A tryptophan, set in a loop between a leucine and an arginine, is the landmark of this site on a Macro domain-containing protein from Enterobacterales. The binder is a 73-residue minibinder that meets it with three helices and their adjoining loops. Every structure and outcome here is a model's prediction, with no experiment to confirm it.

Target sequence, possibly one domain of the full protein: MNIVSGDLLSQDTTCIVNPWNMNFIPHWLLLPGGVSGQLKKKAGPAPFREVTHHGLLWPGRAVLTGGGLLNKPIIHVAGLNALWRSSLVIVSRCTIAALNLAEQEGFASVALPLIGAGTGGLTPAKSLSAMKSAVGMSQYRGEVRIVLWSESKEVCLCQQ

Starting binder: MHLNLTRAEQIALAQLVNQIKAAVRAGDFDGARRLYRRHIRIFKRGGLPEAYLAEIRATFRQLVREERERRAQ

The two are predicted to dock like this:
Amino acid sequence: MNIVSGDLLSQDTTCIVNPWNMNFIPHWLLLPGGVSGQLKKKAGPAPFREVTHHGLLWPGRAVLTGGGLLNKPIIHVAGLNALWRSSLVIVSRCTIAALNLAEQEGFASVALPLIGAGTGGLTPAKSLSAMKSAVGMSQYRGEVRIVLWSESKEVCLCQQ
Amino acid sequence: MHLNLTRAEQIALAQLVNQIKAAVRAGDFDGARRLYRRHIRIFKRGGLPEAYLAEIRATFRQLVREERERRAQ
């Protein structure tokens, strides 16, 4: 497992993880901030239309889509509950589900952002700690890369 | 899982989530509860099973509890 600072969308991993929600609202009605907003701008709407076909995603679930203009597969995780909150349990389940799906698909590497931080109400440190623990329990054989947003200064102190 | 929600209901859910969080942050817990009751009723009409409705209730209670604790500091 590698922890890096940078842009999730510029990583050279086989796939990336999108910190998504329960999918109960049409994607065009939301202007998502952070990672999901940047991903929608770069990949275009196609992956998000594909996500809509899965219907409601209970927190902790993961689904795979194509990447649209990004040209790499995207794993979307339901990291927020019906009130747009997260928890250590939800973060752990999302991480494990994403890695299980990556293993099933044979992906050599996966880049993940901090799940449940920001809108979800978790500090970056708590999100990272839950994700590290979940990666340690995972059976995924590929490279796991946790990508810290360059403007998240609080989490940079945890890399040491 | 697919819920039987109209577009209008989906819009209402998004608006209610924001309104609930704002009401809780403002300390208007009675108003937040009224908004939460509308929010959960939409999911119930859409066919969300009771186990999942229970989790939404627990989340709302936790949201209120956290704000009360914050104000007590």
């Amino acid at each position: 497992m590698n922890i890096v600072s940078g842009d999730l969308l510029s990583q050279d991993t086989t796939c990336i993880v999108n910190p998504w929600n329960m999918n109960f609202i049409p994607h065009w009605l939301l202007l998502p901030g952070g990672v999901s907003g940047q991903l929608k701008k770069k990949a275009g709407p196609a992956p998000f239309r594909e996500v809509t076909h899965h219907g409601l995603l209970w927190p902790g679930r993961a689904v795979l889509t194509g990447g649209g203009l990004l040209n790499k597969p995207i794993i979307h995780v339901a990291g927020l509950n019906a009130l747009w909150r997260s928890s250590l349990v939800i973060v752990s389940r999302c991480t494990i589900a994403a890695l299980n799906l990556a293993e099933q698909e044979g992906f050599a590497s996966v880049a993940l952002p901090l799940i449940g931080a920001g809108t979800g109400g978790l500090t970056p440190a708590k999100s990272l700690s839950a994700m590290k623990s979940a990666v340690g329990m995972s059976q995924y054989r590929g490279e796991v890369r946790i990508v810290l947003w360059s403007e998240s200064k609080e989490v940079c102190l945890c890399q040491q | 899982m697919h819920l039987n929600l109209t577009r209008a209901e989906q819009i209402a859910l998004a608006q209610l989530v924001n309104q609930i969080k704002a009401a809780v942050r403002a300390g208007d817990f009675d108003g937040a509860r009224r908004l939460y009751r509308r929010h959960i009723r939409i999911f119930k009409r859409g066919g969300l099973p009771e186990a999942y409705l229970a989790e939404i209730r627990a989340t709302f209670r936790q949201l209120v509890r956290e704000e009360r604790e914050r104000r007590a500091q």

That tryptophan is Trp84, in the target loop running from Asn81 to Arg85. The binder also reaches the target stretches from Phe24 to Leu29 and from Gly55 to Trp58. All mutations are in the binder, and each variant is made from and compared with the incumbent, the best design so far.

What does Met1Gln do at the binder's N-terminus, where methionine rests against target Leu56 and their backbones share a hydrogen bond? Predicted binding is about the same, and the starting design stays. Glutamine keeps the backbone bond but loses the packing, while binder Leu48 picks up contact with Leu56, perhaps compensating.

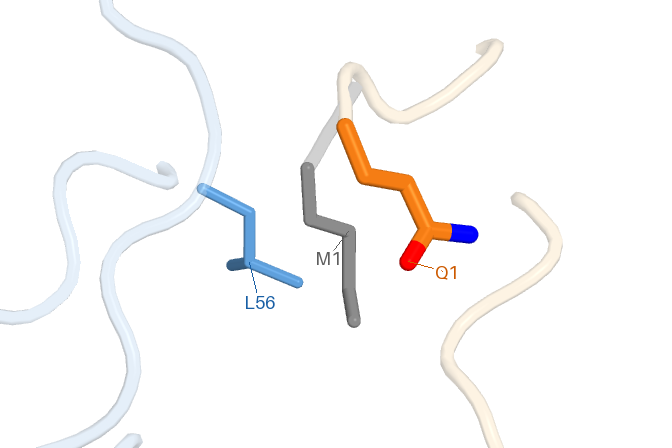
Met1Gln beside target Leu56, with the old side chain in gray, the new one in orange and the target in blue. The close-ups each come from a single predicted structure, whose polar contacts are dashed; a bond that most other predictions lack is treated as absent in the text.

How does His39Gln fare in helix 2, where histidine touches target Ala82 and Leu83 and hydrogen-bonds to the Ala82 backbone? The variant is predicted to bind better and becomes the incumbent. Glutamine keeps the hydrogen bond without the packing. Binder Ile20 and Leu48 gain contact with target Leu83 and Leu56 respectively, while binder Ala14 loses target Trp84. A flexible amide may satisfy the loop's backbone more easily than a rigid ring.

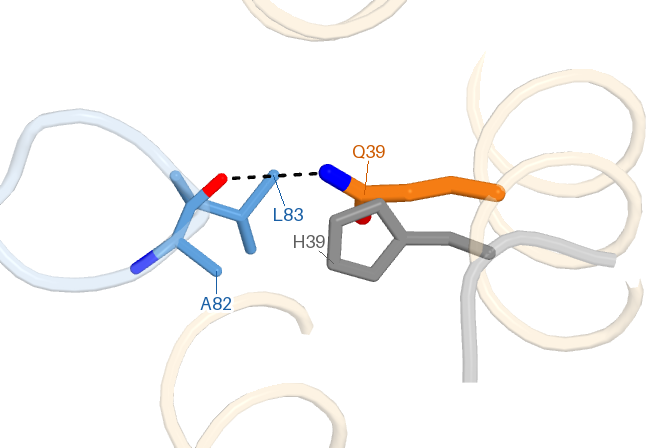
His39Gln with target Ala82 and Leu83.

Does Ala14Ser matter in helix 1, where alanine only grazes target Ile25 and Leu29? The modelled interface improves, and Ser14 is carried forward with Gln39. Serine adds a hydroxyl but brushes the same residues just as lightly, so the contacts do not explain the gain.

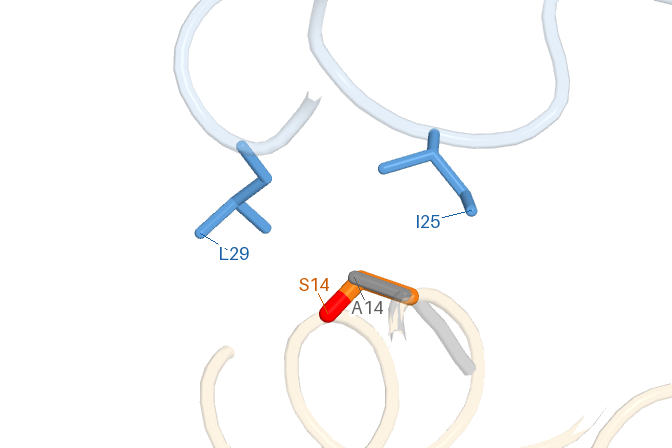
Ala14Ser with target Ile25 and Leu29.

What follows from Ile11Tyr, replacing a helix 1 side chain that leans on target Leu29? The prediction hardly moves, and the incumbent keeps Ile11. Tyrosine makes only glancing contact with Leu29, which suggests that close packing here is dispensable.

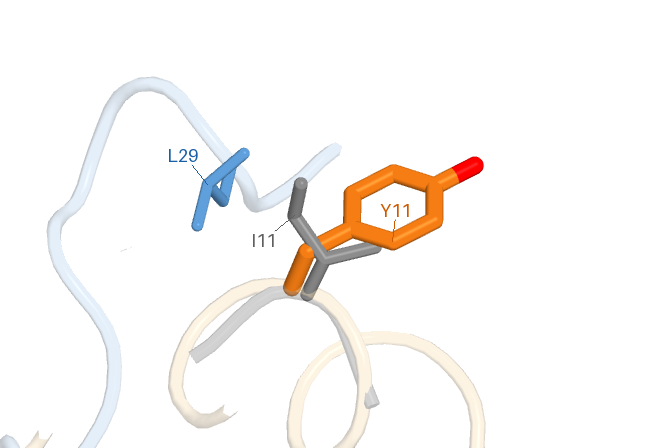
Ile11Tyr with target Leu29.

What happens when Gln39His puts histidine back in place of the glutamine bonded to the backbone of target Ala82? Predicted binding is far weaker, so Gln39 stays. Histidine lies against target Ala82 and Leu83, but this time forms no hydrogen bond. Binder Leu13, Ile20 and Leu48 also lose their respective contacts with target Ile25, Leu83 and Leu56. Histidine did make the bond in the starting design, so its fit may depend on whether binder position 14 holds alanine or serine.

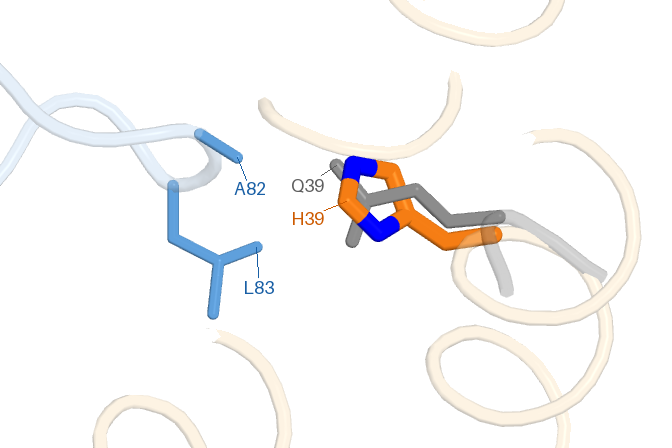
Gln39His with target Ala82 and Leu83.

How does the model respond to Gln62Glu in helix 3, where glutamine just reaches target Arg85? It finds no real difference, and the incumbent stands. Glutamate could in principle pair with arginine, but the contact stays marginal and no salt bridge appears.

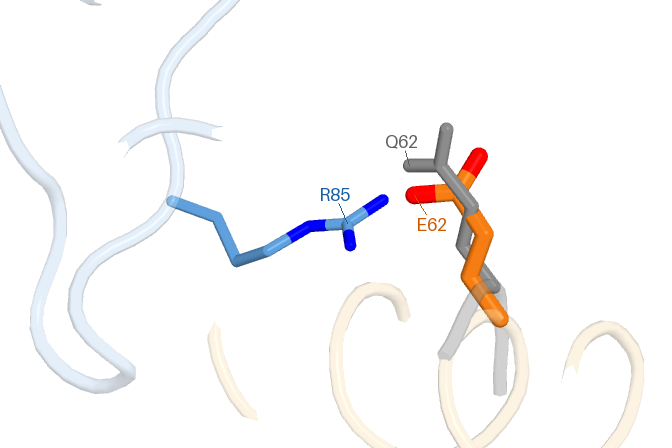
Gln62Glu with target Arg85.

What about Ala51Phe, enlarging a helix 3 residue that sits against target Trp58? This is a predicted loss, and Ala51 remains. Phenylalanine finds no stable contact with the target, although binder Ser14 now meets target Leu29. The ring probably cannot fit where the methyl group did.

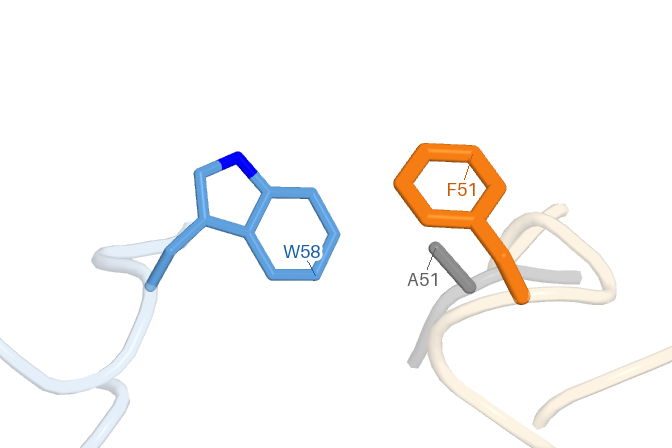
Ala51Phe with target Trp58.

What is the effect of Ile20Val, which trims a helix 1 side chain in contact with target Leu83? By the model, the variant is less likely to bind, and it is set aside. Valine still touches Leu83, binder Val17 gains target Phe24 and Ala82, and binder Asn18 hydrogen-bonds to target Trp84. These added contacts do not explain the loss, though isoleucine's extra carbon may fill the space beside Leu83 better.

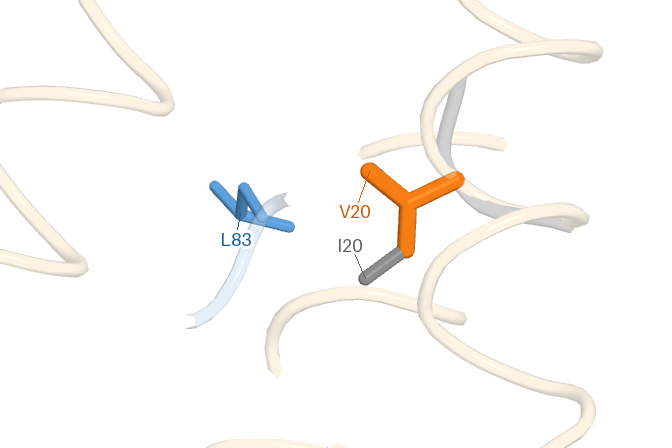
Ile20Val with target Leu83.

What comes of Val17Pro/Thr59Asp? In helix 1, Val17 lies against target Leu83 and Trp84; in helix 3, Thr59 hydrogen-bonds to target Asn81 and touches Leu83 and Arg85. Predicted binding is stronger, and both mutations enter the incumbent. Proline keeps valine's partners, while aspartate bonds to and rests against Asn81.

Binder Lys21 gives up a backbone bond to target Thr119 for one to Leu83 and also meets Arg85. Binder Glu55 gains a hydrogen bond to target Trp58, while binder Leu48 and Ala51 lose target Leu56 and Trp58 respectively. The binder may be settling more snugly around the Trp84 loop, but neither mutation can be credited alone.

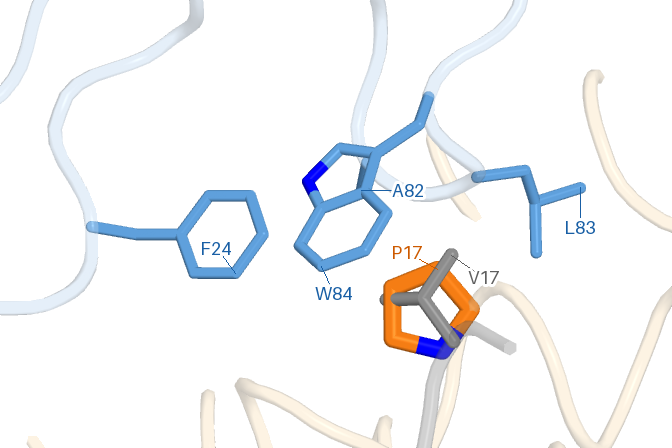
Val17Pro with target Phe24, Ala82, Leu83 and Trp84.

Where does Asn18Gly/Tyr36Phe lead, given that Asn18 touches target Trp84 and Tyr36, in helix 2, has no lasting target contact? Predicted binding holds level, and neither mutation is kept. Glycine scarcely reaches Trp84 and phenylalanine stays out of the interface, so the asparagine's contact seems to contribute little.

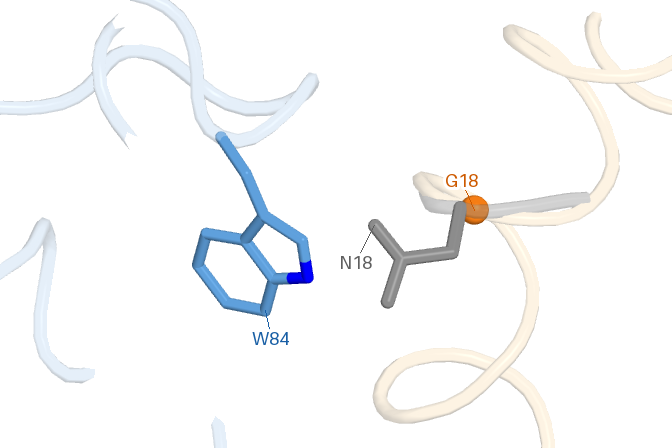
Asn18Gly with target Trp84.

How does Ser14Glu/Lys21Ala turn out in helix 1? Ser14 skims target Ile25, Leu29 and Trp84, while Lys21 bonds to the backbone of target Leu83 and Trp84 and lies along Arg85. The modelled interface deteriorates, leaving the incumbent in place. Glutamate settles against Ile25, but alanine has no steady hold on the target. Losing lysine's hydrogen bonds is a plausible cause, as is putting a charge beside a hydrophobic patch; this variant cannot separate them.

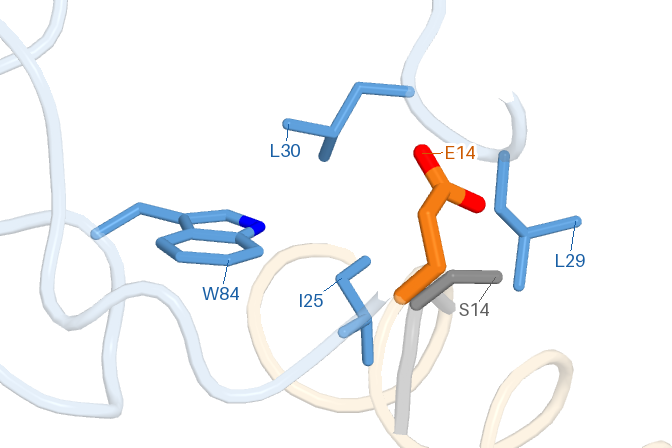
Ser14Glu with target Ile25, Leu29, Leu30 and Trp84.

What does Phe43Tyr do to a helix 2 ring nestled against target Phe24 and Ala82? The variant is predicted to bind worse, and Phe43 is retained. Tyrosine keeps Ala82 but loses Phe24, while binder Arg7 gains target Trp28 and binder Ile11 loses target Leu29. The hydroxyl may be hard to accommodate in these nonpolar surroundings.

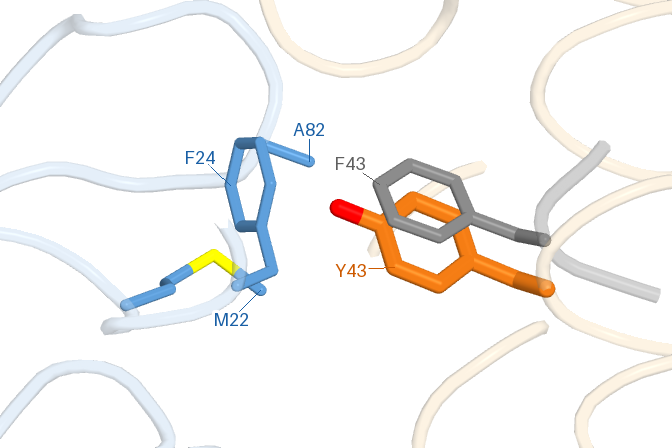
Phe43Tyr with target Met22, Phe24 and Ala82.

And Phe43Asp, which swaps that same ring beside target Phe24 and Ala82 for a short acid? The predicted loss is large, and the incumbent again stands. The model cannot place the binder with confidence, so no new contacts can be described. Together with the tyrosine result, this suggests that the spot needs nonpolar bulk.

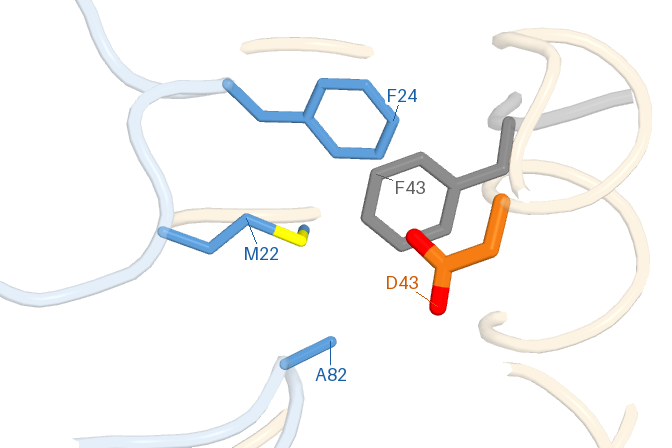
Phe43Asp with target Met22, Phe24 and Ala82.

Does Gln10Glu change anything where helix 1 meets target Pro26? The variant is about as likely to bind, by the model, and Gln10 stays. Glutamate makes the same contact, so shape may matter more than charge here.

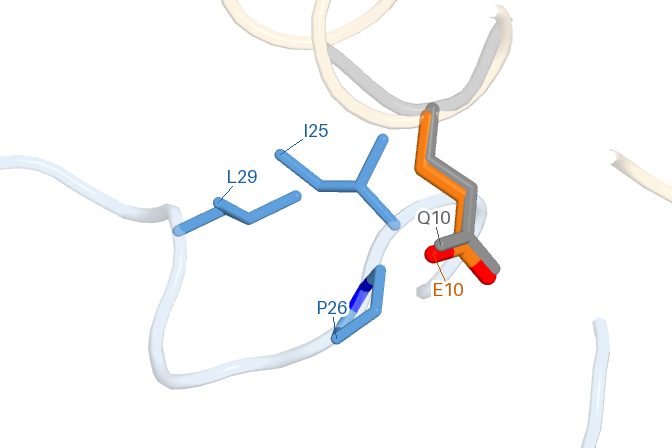
Gln10Glu with target Ile25, Pro26 and Leu29.

What results from Met1Lys, at the methionine that touches target Leu56 and pairs with its backbone? Predicted binding is essentially unchanged, and Met1 remains. Lysine keeps only the backbone bond. Binder Leu3 and Leu48 gain target Phe24 and Leu56 respectively, while binder Ile11 loses target Leu29 and binder Glu55 loses its bond to target Trp58. As with glutamine, the backbone pairing appears indifferent to the side chain.

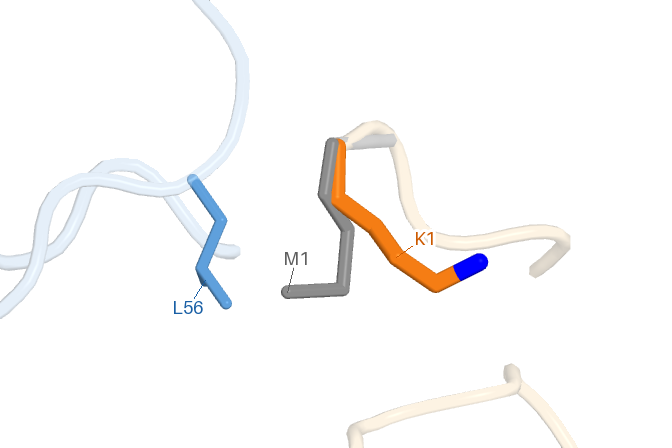
Met1Lys with target Leu56.

How does Leu13Phe/Asn18Asp compare, altering helix 1 residues that touch target Phe24 and Trp84 respectively? Predicted binding is weaker, and the pair is dropped. Phenylalanine reaches target Ile25 as well as Phe24, aspartate only grazes Trp84, and binder Leu48 gains target Trp58. Glycine at position 18 loosened the Trp84 contact in a variant with no net cost, so the new charge or the larger ring is a likelier cause, though neither is isolated.

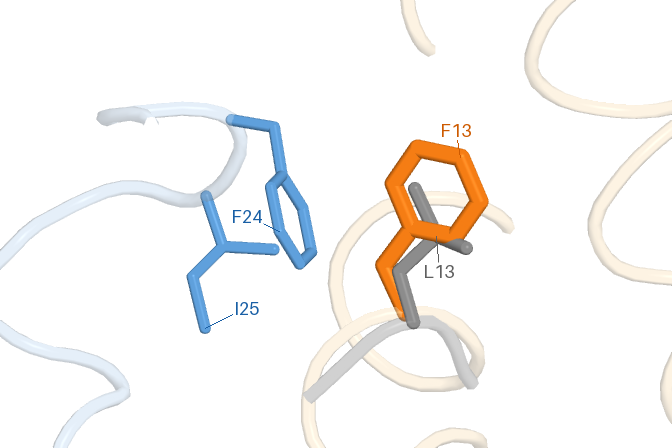
Leu13Phe with target Phe24 and Ile25.

What does Asp59Ser show about the aspartate that touches and hydrogen-bonds to target Asn81? The prediction is much the same, and Asp59 stays. Serine bonds to both Asn81 and target Arg85. Binder His2 shifts from target His53 to the backbone of Thr52, binder Lys21 loses its bond to target Leu83, and binder Leu3 and Leu48 gain target Phe24 and Leu56. A small hydrogen-bonding side chain seems sufficient here, with or without a charge.

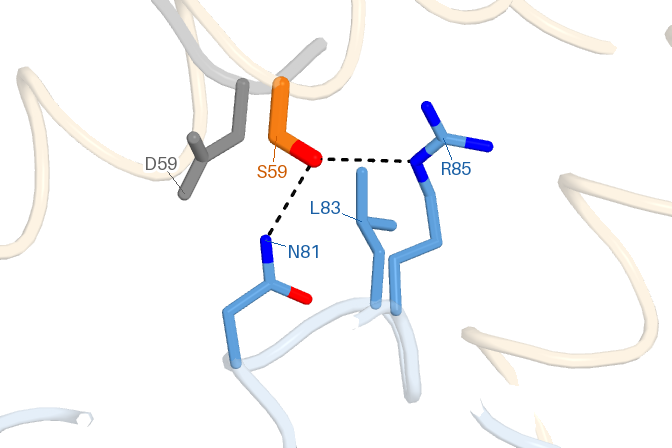
Asp59Ser with target Asn81, Leu83 and Arg85.

What happens with Leu3Ser/Leu63Phe? Leu3, in the N-terminal loop, brushes target Phe24 and Leu56, and Leu63, in helix 3, rests against target Leu83 and Arg85. The model makes this variant less likely to bind, and it is not adopted. Serine has no stable target contact, while phenylalanine keeps leucine's partners.

Binder Met1 loses its backbone bond to target Leu56, binder His2 lets go of target His53, and binder Arg25 comes near the like charge of target Arg85. Binder Pro17 and Leu48 do gain target Phe24 and Leu56. A loosened N-terminus or charge repulsion could explain the loss, which cannot be assigned to either mutation.

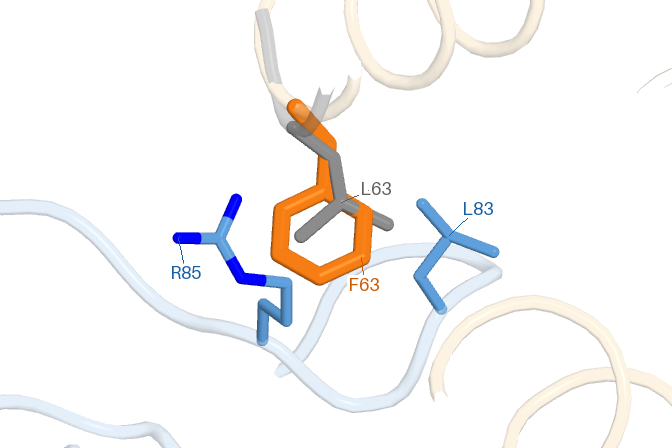
Leu63Phe with target Leu83 and Arg85.

The best design overall carries Ala14Ser/Val17Pro/His39Gln/Thr59Asp. It is predicted to bind far better than the starting design, and its interface is modelled with confidence.

Final binder: MHLNLTRAEQIALSQLPNQIKAAVRAGDFDGARRLYRRQIRIFKRGGLPEAYLAEIRADFRQLVREERERRAQ

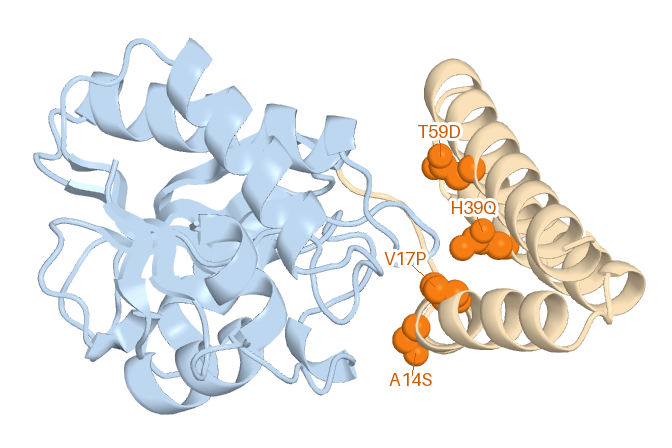
The final complex, with the target in pale blue, the binder in pale orange and the side chains that differ from the start as orange spheres.

The predictions favor a binder that hydrogen-bonds to the backbone of the target's Ala82 to Trp84 segment and surrounds it with fitted nonpolar side chains. On the binder, the clearest preferences are glutamine at 39 for the Ala82 backbone, phenylalanine at 43 against target Phe24 and Ala82, isoleucine over valine at 20 against target Leu83, and, for unclear reasons, serine over alanine at 14. Lysine at 21 and proline at 17 also engage the loop, though their support comes only from paired mutations. Position 59 suits a small hydrogen-bonding partner for target Asn81, and positions 1, 10, 11 and 62 tolerate the substitutions tried.

The predictions argue against a hydroxyl or an acid at binder position 43, histidine at 39 and a bulky ring at 51. More tentatively, they favor preserving the N-terminal backbone pairing with target Leu56 and keeping acids out of binder positions 14 and 18, which face the target's hydrophobic side chains.